Design review of a minibinder against a Francisella tularensis SEL1-like repeat protein

The site on this SEL1-like repeat protein from Francisella tularensis posed a problem of mixed chemistry. Nonpolar and aromatic side chains lay among amides and charges, so a binder had to cover greasy surface without stranding polar groups away from water. Every structure described here, and every gain, loss or tie, was estimated by computation rather than measured.

Target sequence: MALSAEIDNTEAMFFLGKSYLASNQPYYVETNQKKAFYWLNKAAQNGNIEAMKLICDNNLYSKYKD

Starting design, a 90-residue helical minibinder: MSEEDKLLLKKIAAYKDFMSDKESGKPLRPSEFKNEKEKIEYKEGLEYVLDIVDRNIERREKAGDDSPENRRLLNELRALRRRIEKRLAQ

Predicted starting complex, target first:
């Protein structure tokens, strides 16, 4: 139950983070990347491997950890 | 989950194929950074994710889930761990 529910929420968190990261709205770029890290970090903490890769590949921790 | 987030999930379901072409980030190498501060920050980010990977490996091993899906996830986590360690050694 808990693991299955985490997987469902984790996939939603990943898609939210990916969507913010892939946004093509230049006016909001920094805000969108900060939101992307927030959601990708939650997904990665819950075991989503694609979120882990995106955090590494986009250097999101050092930029938005604060 | 906020109502804004729920609306975004609905939009994501509609844009799933369009968004998939932007998923691959190029792996960053420490040698691609122009100054020592950026290199240190990059390695700190790698270490942060390595900790997440290790915690997730431990959690899944302790759960005792023998499903093929969990075995696949463990293998992917271990592969990602090796890639991160290689980058840290550069």
């Amino acid at each position: 139950m808990a693991l299955s529910a985490e997987i469902d929420n984790t996939e939603a968190m990943f898609f939210l983070g990916k969507s913010y990261l892939a946004s093509n709205q230049p006016y909001y770029v920094e805000t969108n990347q900060k939101k992307a890290f927030y959601w990708l970090n939650k997904a990665a903490q819950n075991g989503n491997i694609e979120a882990m890769k995106l955090i590494c590949d986009n250097n999101l921790y050092s930029k938005y950890k604060d | 989950m906020s109502e804004e987030d729920k609306l975004l999930l609905k939009k994501i379901a509609a844009y799933k194929d369009f968004m998939s072409d932007k998923e691959s980030g190029k792996p960053l190498r420490p040698s691609e950074f122009k100054n020592e501060k950026e290199k240190i920050e990059y390695k700190e980010g790698l270490e942060y994710v390595l900790d997440i990977v290790d915690r997730n490996i431990e959690r899944r091993e302790k759960a005792g889930d023998d499903s093929p899906e969990n075995r696949r996830l463990l293998n992917e986590l271990r592969a990602l761990r090796r890639r991160i360690e290689k980058r840290l050694a550069q």

The starting design had no reliably predicted position on the target.

Step 1. With isoleucine 52 to leucine, in the binder's second helix, the complex was predicted to hold about as tightly as the start. Neither isomer gave a dependable pose, so there were no contacts to compare, and the mutation was dropped.

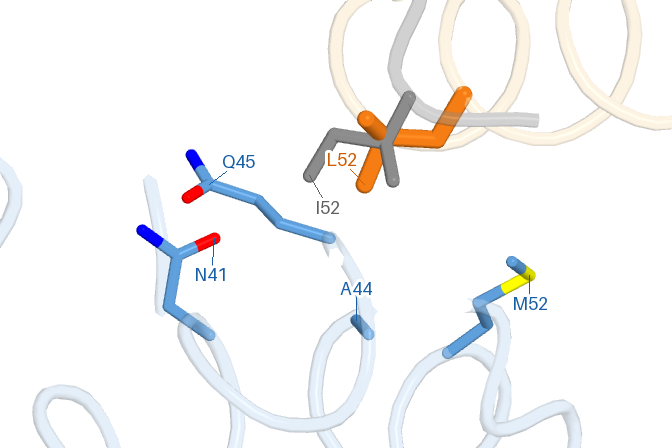
Isoleucine 52 to leucine, with the old side chain in gray, the new one in orange, and target Asn41, Ala44, Gln45 and Met52 in blue. Only one of the repeated predictions is pictured each time, with dashes for its possible hydrogen bonds; a bond that most other predictions lack is treated as absent in the text.

Step 2. Relative to the start, glutamate 3 to lysine seemed to leave modelled complex formation unaffected. Reversing this charge in the first helix left the binder's placement uncertain, and glutamate stayed.

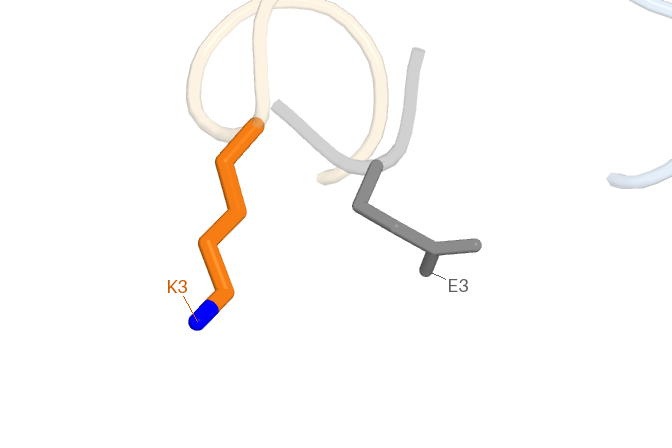
Glutamate 3 to lysine, with no target residue near enough to draw.

Step 3. Modelling valine 53 to tyrosine suggested poorer binding. The mutation put a much larger side chain on the second helix, but with neither version reliably placed, no contact could explain the loss. Valine was retained.

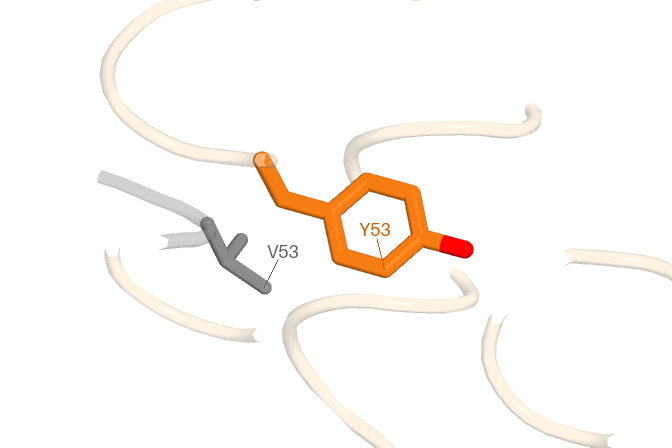
Valine 53 to tyrosine, with the old binder laid onto the new pose and no target residue within drawing range.

Step 4. Glutamate 23 to arginine, in a binder loop, was predicted to be roughly neutral for affinity. This charge reversal also produced no trustworthy arrangement, and the start remained the best design so far.

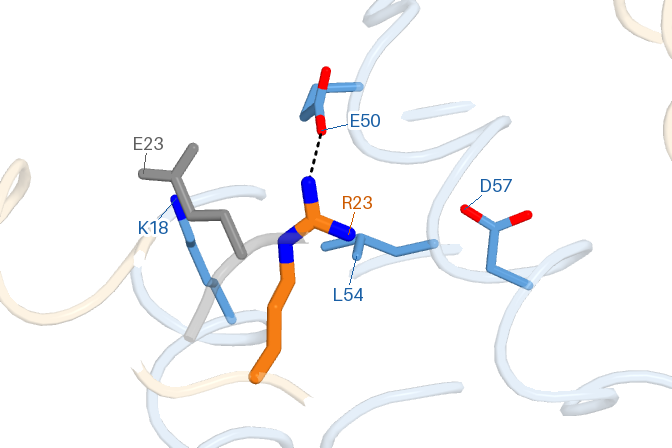
Glutamate 23 to arginine near target Lys18, Glu50, Leu54 and Asp57, with the old binder laid onto the new pose.

Step 5. Proline 27 to glutamate made predicted binding stronger and was carried forward. The binder now took a definite pose, yet its new loop glutamate only grazed target Asp57, another acid, so the contact did not explain the gain. Removing proline's backbone constraint may have let the loop settle differently.

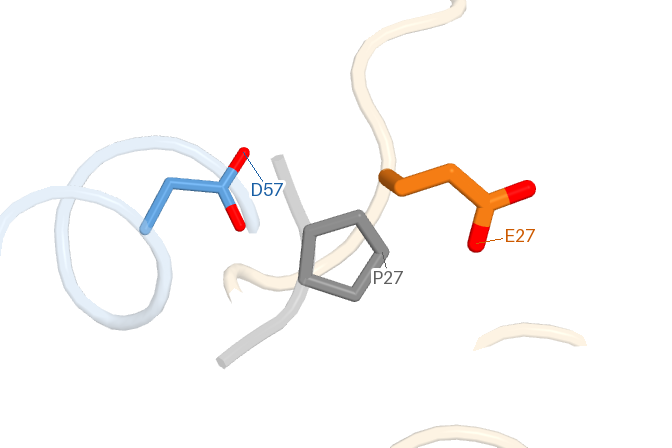
Proline 27 to glutamate beside target Asp57.

Step 6. With aspartate 5 to threonine, the complex was predicted to hold less tightly than the best design so far. On the first helix, the aspartate had lain against target Leu16 and Trp39 and hydrogen-bonded to target Tyr20, whereas threonine made no lasting contact. The pose shifted, binder Glu4 lost its salt bridge to target Lys35, and binder Leu8 left target Tyr20 and Val29. The carboxylate probably helped position this helix, and it was kept.

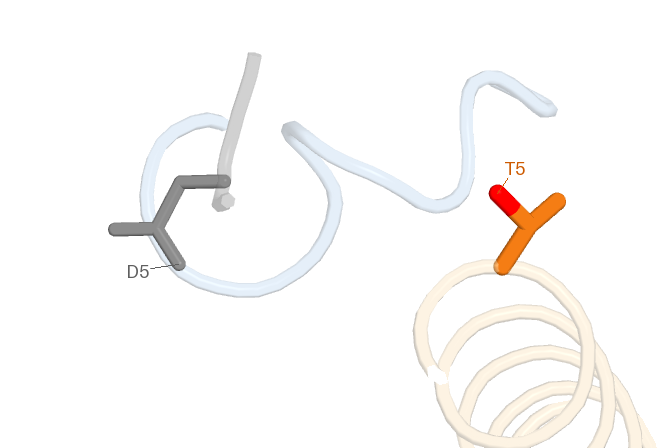
Aspartate 5 to threonine, with the old binder laid onto the new pose and no target residue close enough to show.

Step 7. Together, isoleucine 52 to leucine and asparagine 56 to glutamine seemed to disfavor the modelled complex, and neither was adopted. Leucine kept isoleucine's contacts with target Ala44 and Gln45 but lost target Met52. The asparagine had also touched that methionine and had hydrogen-bonded to the backbone of target Gly47, where glutamine merely rested. Binder Arg55 lost its hydrogen bond to target Gln45, and some first-helix packing disappeared. The two mutations' shares could not be separated.

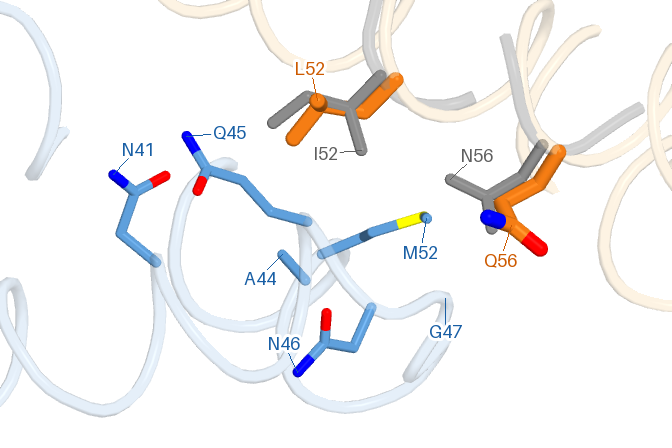
Isoleucine 52 to leucine and asparagine 56 to glutamine among target Ala44, Gln45, Gly47 and Met52.

Step 8. Modelling proline 30 to leucine with leucine 80 to phenylalanine suggested better binding, and both were carried forward. Loop position 30 had no persistent target contact in either form. On the third helix, phenylalanine kept leucine's contacts with target Met52 and Lys53 and added Ile49, plausibly because the ring covered more nonpolar surface. Binder Ser24 and Gly25 gained hydrogen bonds to target Asn58, and binder Lys26 paired backbones with target Asp57, although binder Asn56 and Ile84 lost some packing. Neither mutation could be credited alone.

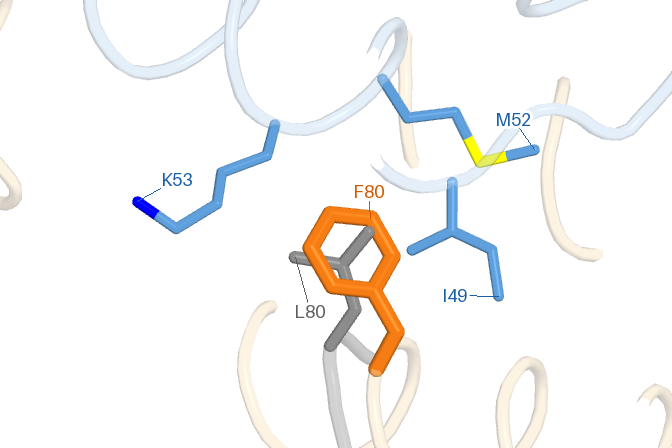
Leucine 80 to phenylalanine against target Ile49, Met52 and Lys53.

Step 9. Asparagine 56 to glutamine, now on its own, reduced predicted affinity and was rejected. From the second helix, asparagine had hydrogen-bonded to the target backbone at Ala44, Gln45 and Gly47. Glutamine kept the Gln45 bond and only leaned on Gly47, suggesting that an extra methylene put the amide out of register. Binder Val53 and Leu77 also lost target Met52, and binder Arg60 released the backbone of target Asn46.

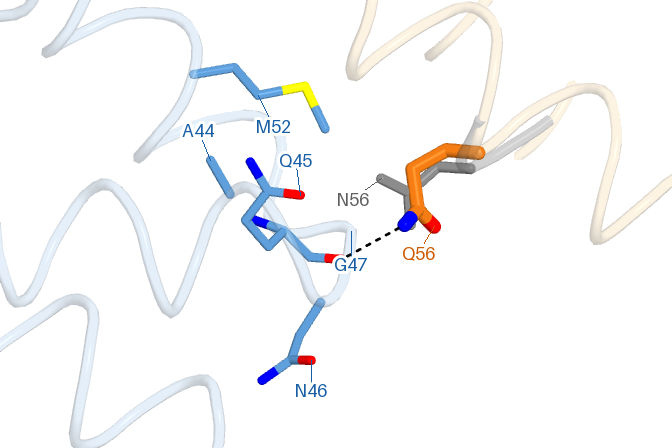
Asparagine 56 to glutamine beside target Ala44, Gln45, Asn46, Gly47 and Met52.

Step 10. Glycine 25 to glutamine made computed binding weaker. The glycine backbone had hydrogen-bonded to target Asn58, while glutamine found no stable partner. The neighboring bonds from binder Ser24 and Lys26 to target Asn58 and Asp57 went too. Binder Phe18 gained contact with target Pro26, but binder Arg83 came near the like charge of target Lys53. Glycine was kept, and probably allowed a loop shape that glutamine could not easily adopt.

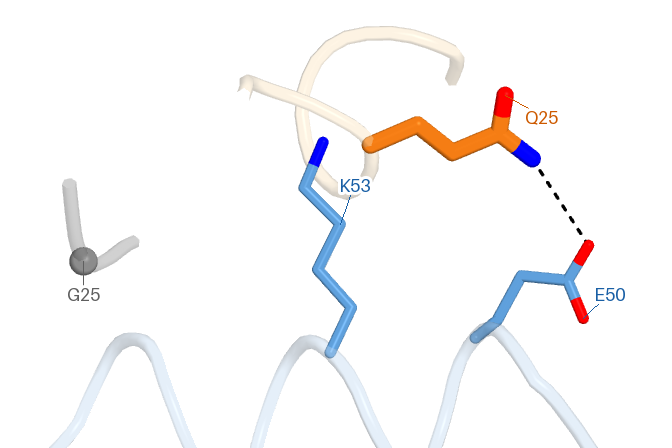
Glycine 25 to glutamine near target Glu50 and Lys53, with the old binder laid onto the new pose.

Step 11. With arginine 60 to methionine, the complex was predicted to hold far less tightly. This second-helix arginine had hydrogen-bonded to the backbone of target Asn46, and with methionine the binder could no longer be placed reliably. Methionine lacked both the charge and the hydrogen-bond donors, though that contact alone did not clearly explain so large a loss. Arginine stayed.

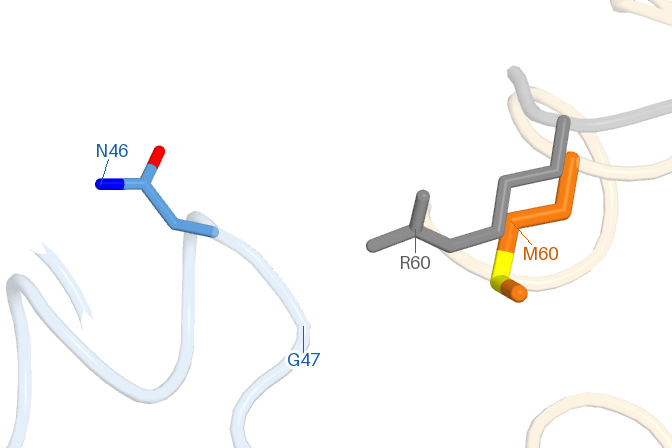
Arginine 60 to methionine beside target Asn46 and Gly47.

Step 12. Relative to the best design so far, methionine 19 to phenylalanine seemed to strongly disfavor the modelled complex and was discarded. The loop methionine had nestled against target Phe14 and Phe15, and the variant had no dependable pose. A flexible chain may have fitted against those rings in a way that another rigid ring could not.

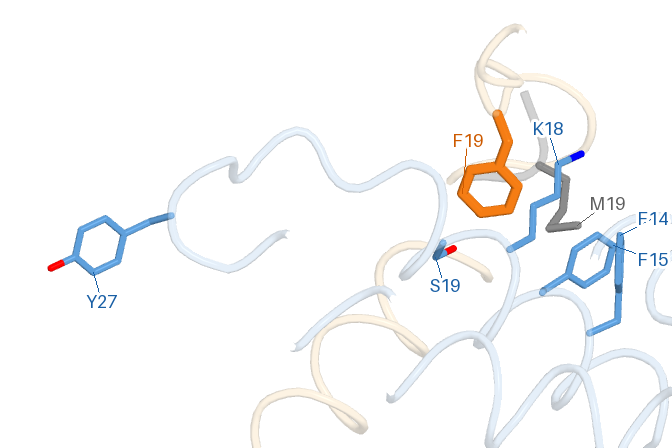
Methionine 19 to phenylalanine among target Phe14, Phe15, Lys18, Ser19 and Tyr27.

Step 13. Modelling arginine 55 to histidine with leucine 77 to tyrosine suggested poorer binding, so neither was kept. On the second helix, the shorter histidine lost arginine's hydrogen bond to target Gln45. On the third, tyrosine kept target Ile49 and bonded to the backbone of target Gly47, but gave up leucine's contact with target Met52. Binder Leu28 reached target Asp57, while binder Ser24 and Gly25 lost their bonds to target Asn58. Either mutation could have been responsible.

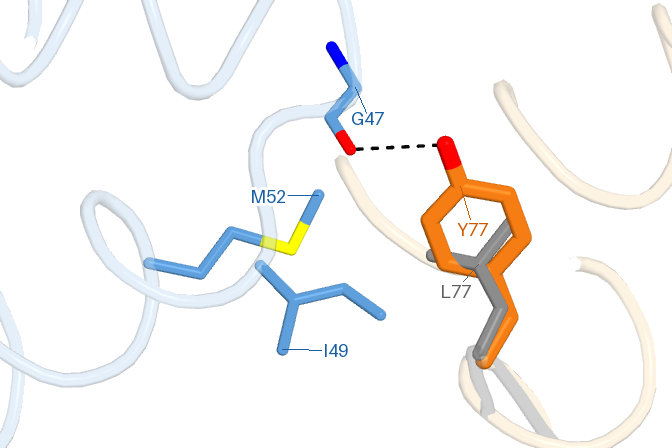
Leucine 77 to tyrosine against target Gly47, Ile49 and Met52.

Step 14. Glutamate 41 to tyrosine with isoleucine 52 to valine greatly reduced predicted affinity, and the pair was dropped. Along the second helix, the glutamate had touched target Ser62 and the isoleucine had covered target Ala44, Gln45 and Met52. No reliable pose remained. Added bulk at one position, a missing methyl group at the other, or both may have spoiled the fit.

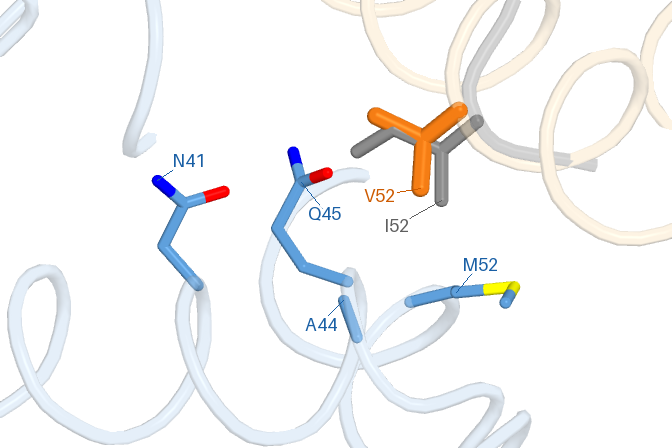
Isoleucine 52 to valine near target Asn41, Ala44, Gln45 and Met52.

Step 15. Leucine 8 to isoleucine with aspartate 17 to isoleucine made predicted binding much weaker and left the pose uncertain. The first-helix leucine had sat among target Leu16, Ser19, Tyr20 and Val29, whereas the loop aspartate had no regular target partner. Branching nearer the backbone might have suited that patch poorly, but removing the loop's charge could also have mattered. Both original residues stayed.

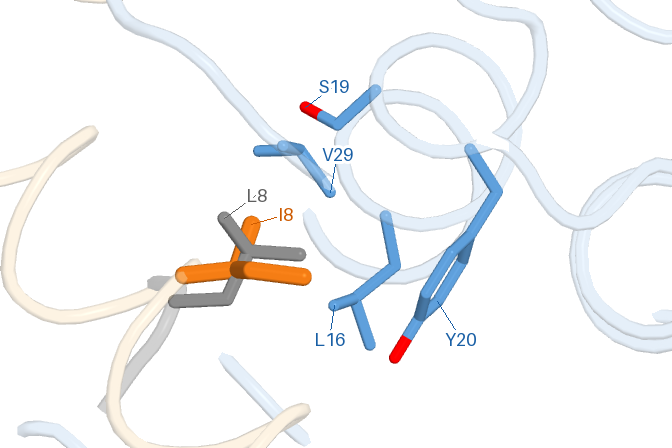
Leucine 8 to isoleucine among target Leu16, Ser19, Tyr20 and Val29.

Step 16. With serine 24 to valine, the complex was predicted to hold far more tightly, and the mutation was carried forward. Valine gave up serine's side-chain hydrogen bond to target Asn58, preserved the backbone one, and settled against target Leu21 and Ala22. Covering this nonpolar patch was apparently worth more than the hydroxyl's bond. Binder Lys11, Ile12 and Ser20 gained contacts with target Tyr28, Leu16 and Asn24, respectively. Binder Val53 left target Met52, and binder Arg60 lost its bond to target Asn46, which therefore seemed dispensable here.

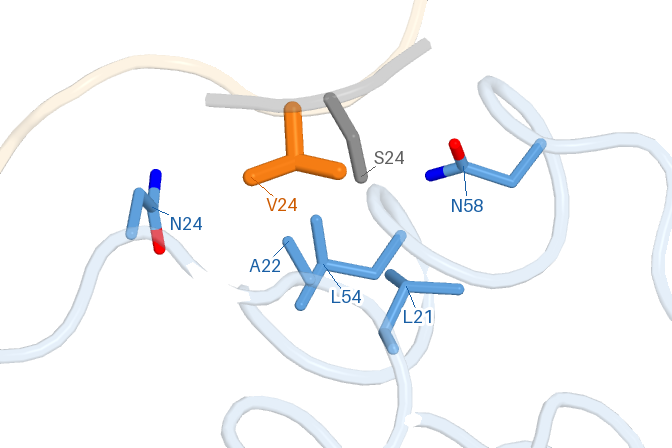
Serine 24 to valine among target Leu21, Ala22, Asn24, Leu54 and Asn58.

Step 17. Relative to the best design so far, tyrosine 48 to arginine seemed to disfavor the modelled complex. The second-helix tyrosine had lain against target Phe37, Asn41 and Tyr61 and hydrogen-bonded to target Asn41 and Gln45. Arginine kept only the Tyr61 contact. Binder Phe18 and Met19 found new contacts, while binder Lys11, Ser20 and Val24 lost some. Tyrosine was retained, its ring and hydroxyl apparently matching this mixture of aromatics and amides.

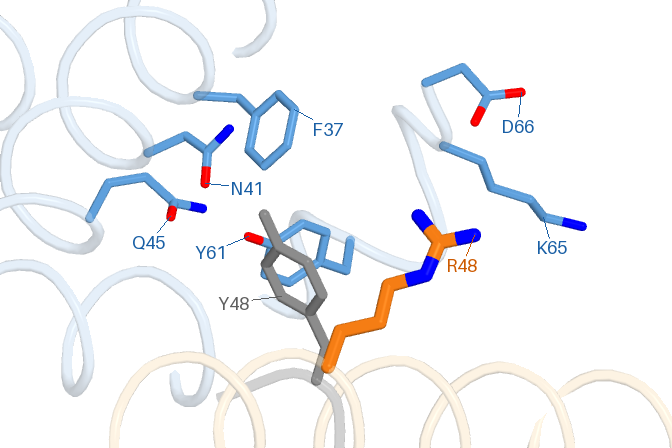
Tyrosine 48 to arginine among target Phe37, Asn41, Gln45 and Tyr61.

Step 18. Modelling glutamate 27 to phenylalanine with glutamate 44 to methionine suggested poorer binding, and neither was adopted. In the loop, phenylalanine removed a like-charge approach to target Asp57, bonded to that residue through its own backbone, and touched target Lys53 and Cys56. On the second helix, methionine kept contact with target Tyr61 but forfeited the salt bridge to target Lys65. Binder Val24 and Leu28 gained contacts, while binder Leu8 and Lys11 slipped off target Tyr27. The losses may have outweighed the loop's gains, but neither mutation was tested alone.

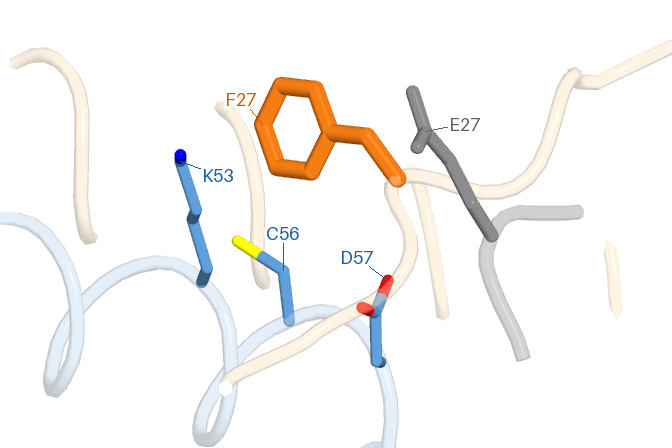
Glutamate 27 to phenylalanine beside target Lys53, Cys56 and Asp57.

The best design overall came from step 16 and combined proline 27 to glutamate, proline 30 to leucine, leucine 80 to phenylalanine and serine 24 to valine. It was predicted to bind far better than the start, with a confidently modelled interface.

Final sequence: MSEEDKLLLKKIAAYKDFMSDKEVGKELRLSEFKNEKEKIEYKEGLEYVLDIVDRNIERREKAGDDSPENRRLLNELRAFRRRIEKRLAQ

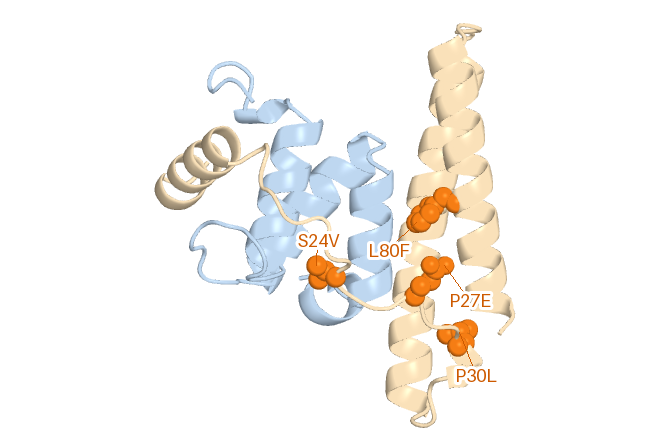
The final complex, with the target in pale blue, the binder in pale orange, and side chains that differ from the start as orange spheres.

The predictions favored well-fitted nonpolar side chains on separate target patches. Binder Leu8 and Ile12 covered the area around target Leu16 and Tyr27, and flexible binder Met19 met target Phe15. Binder Val24 lay on target Leu21 and Ala22, while binder Ile52, Leu77 and Phe80 gathered around target Met52.

They also favored precisely placed polar groups on the binder: aspartate at 5 for target Tyr20, tyrosine at 48 for target Asn41 and Gln45, and asparagine's short amide at 56 for the target backbone. Glycine at 25 appeared to support the loop's backbone bonds, and glutamate at 27 did better than proline. Binder Glu4, Glu23, Glu44 and Arg87 paired with opposite charges on target Lys35, Lys53, Lys65 and Asp57, though these bridges were never tested individually.

The models argued against added bulk at binder positions 19, 25, 53 and 56, and against the replacements tried for binder Asp5, Tyr48 and Arg60. Mutations at binder positions 8, 44, 52, 55 and 77 fared worse only in pairs, which made them less certain warnings.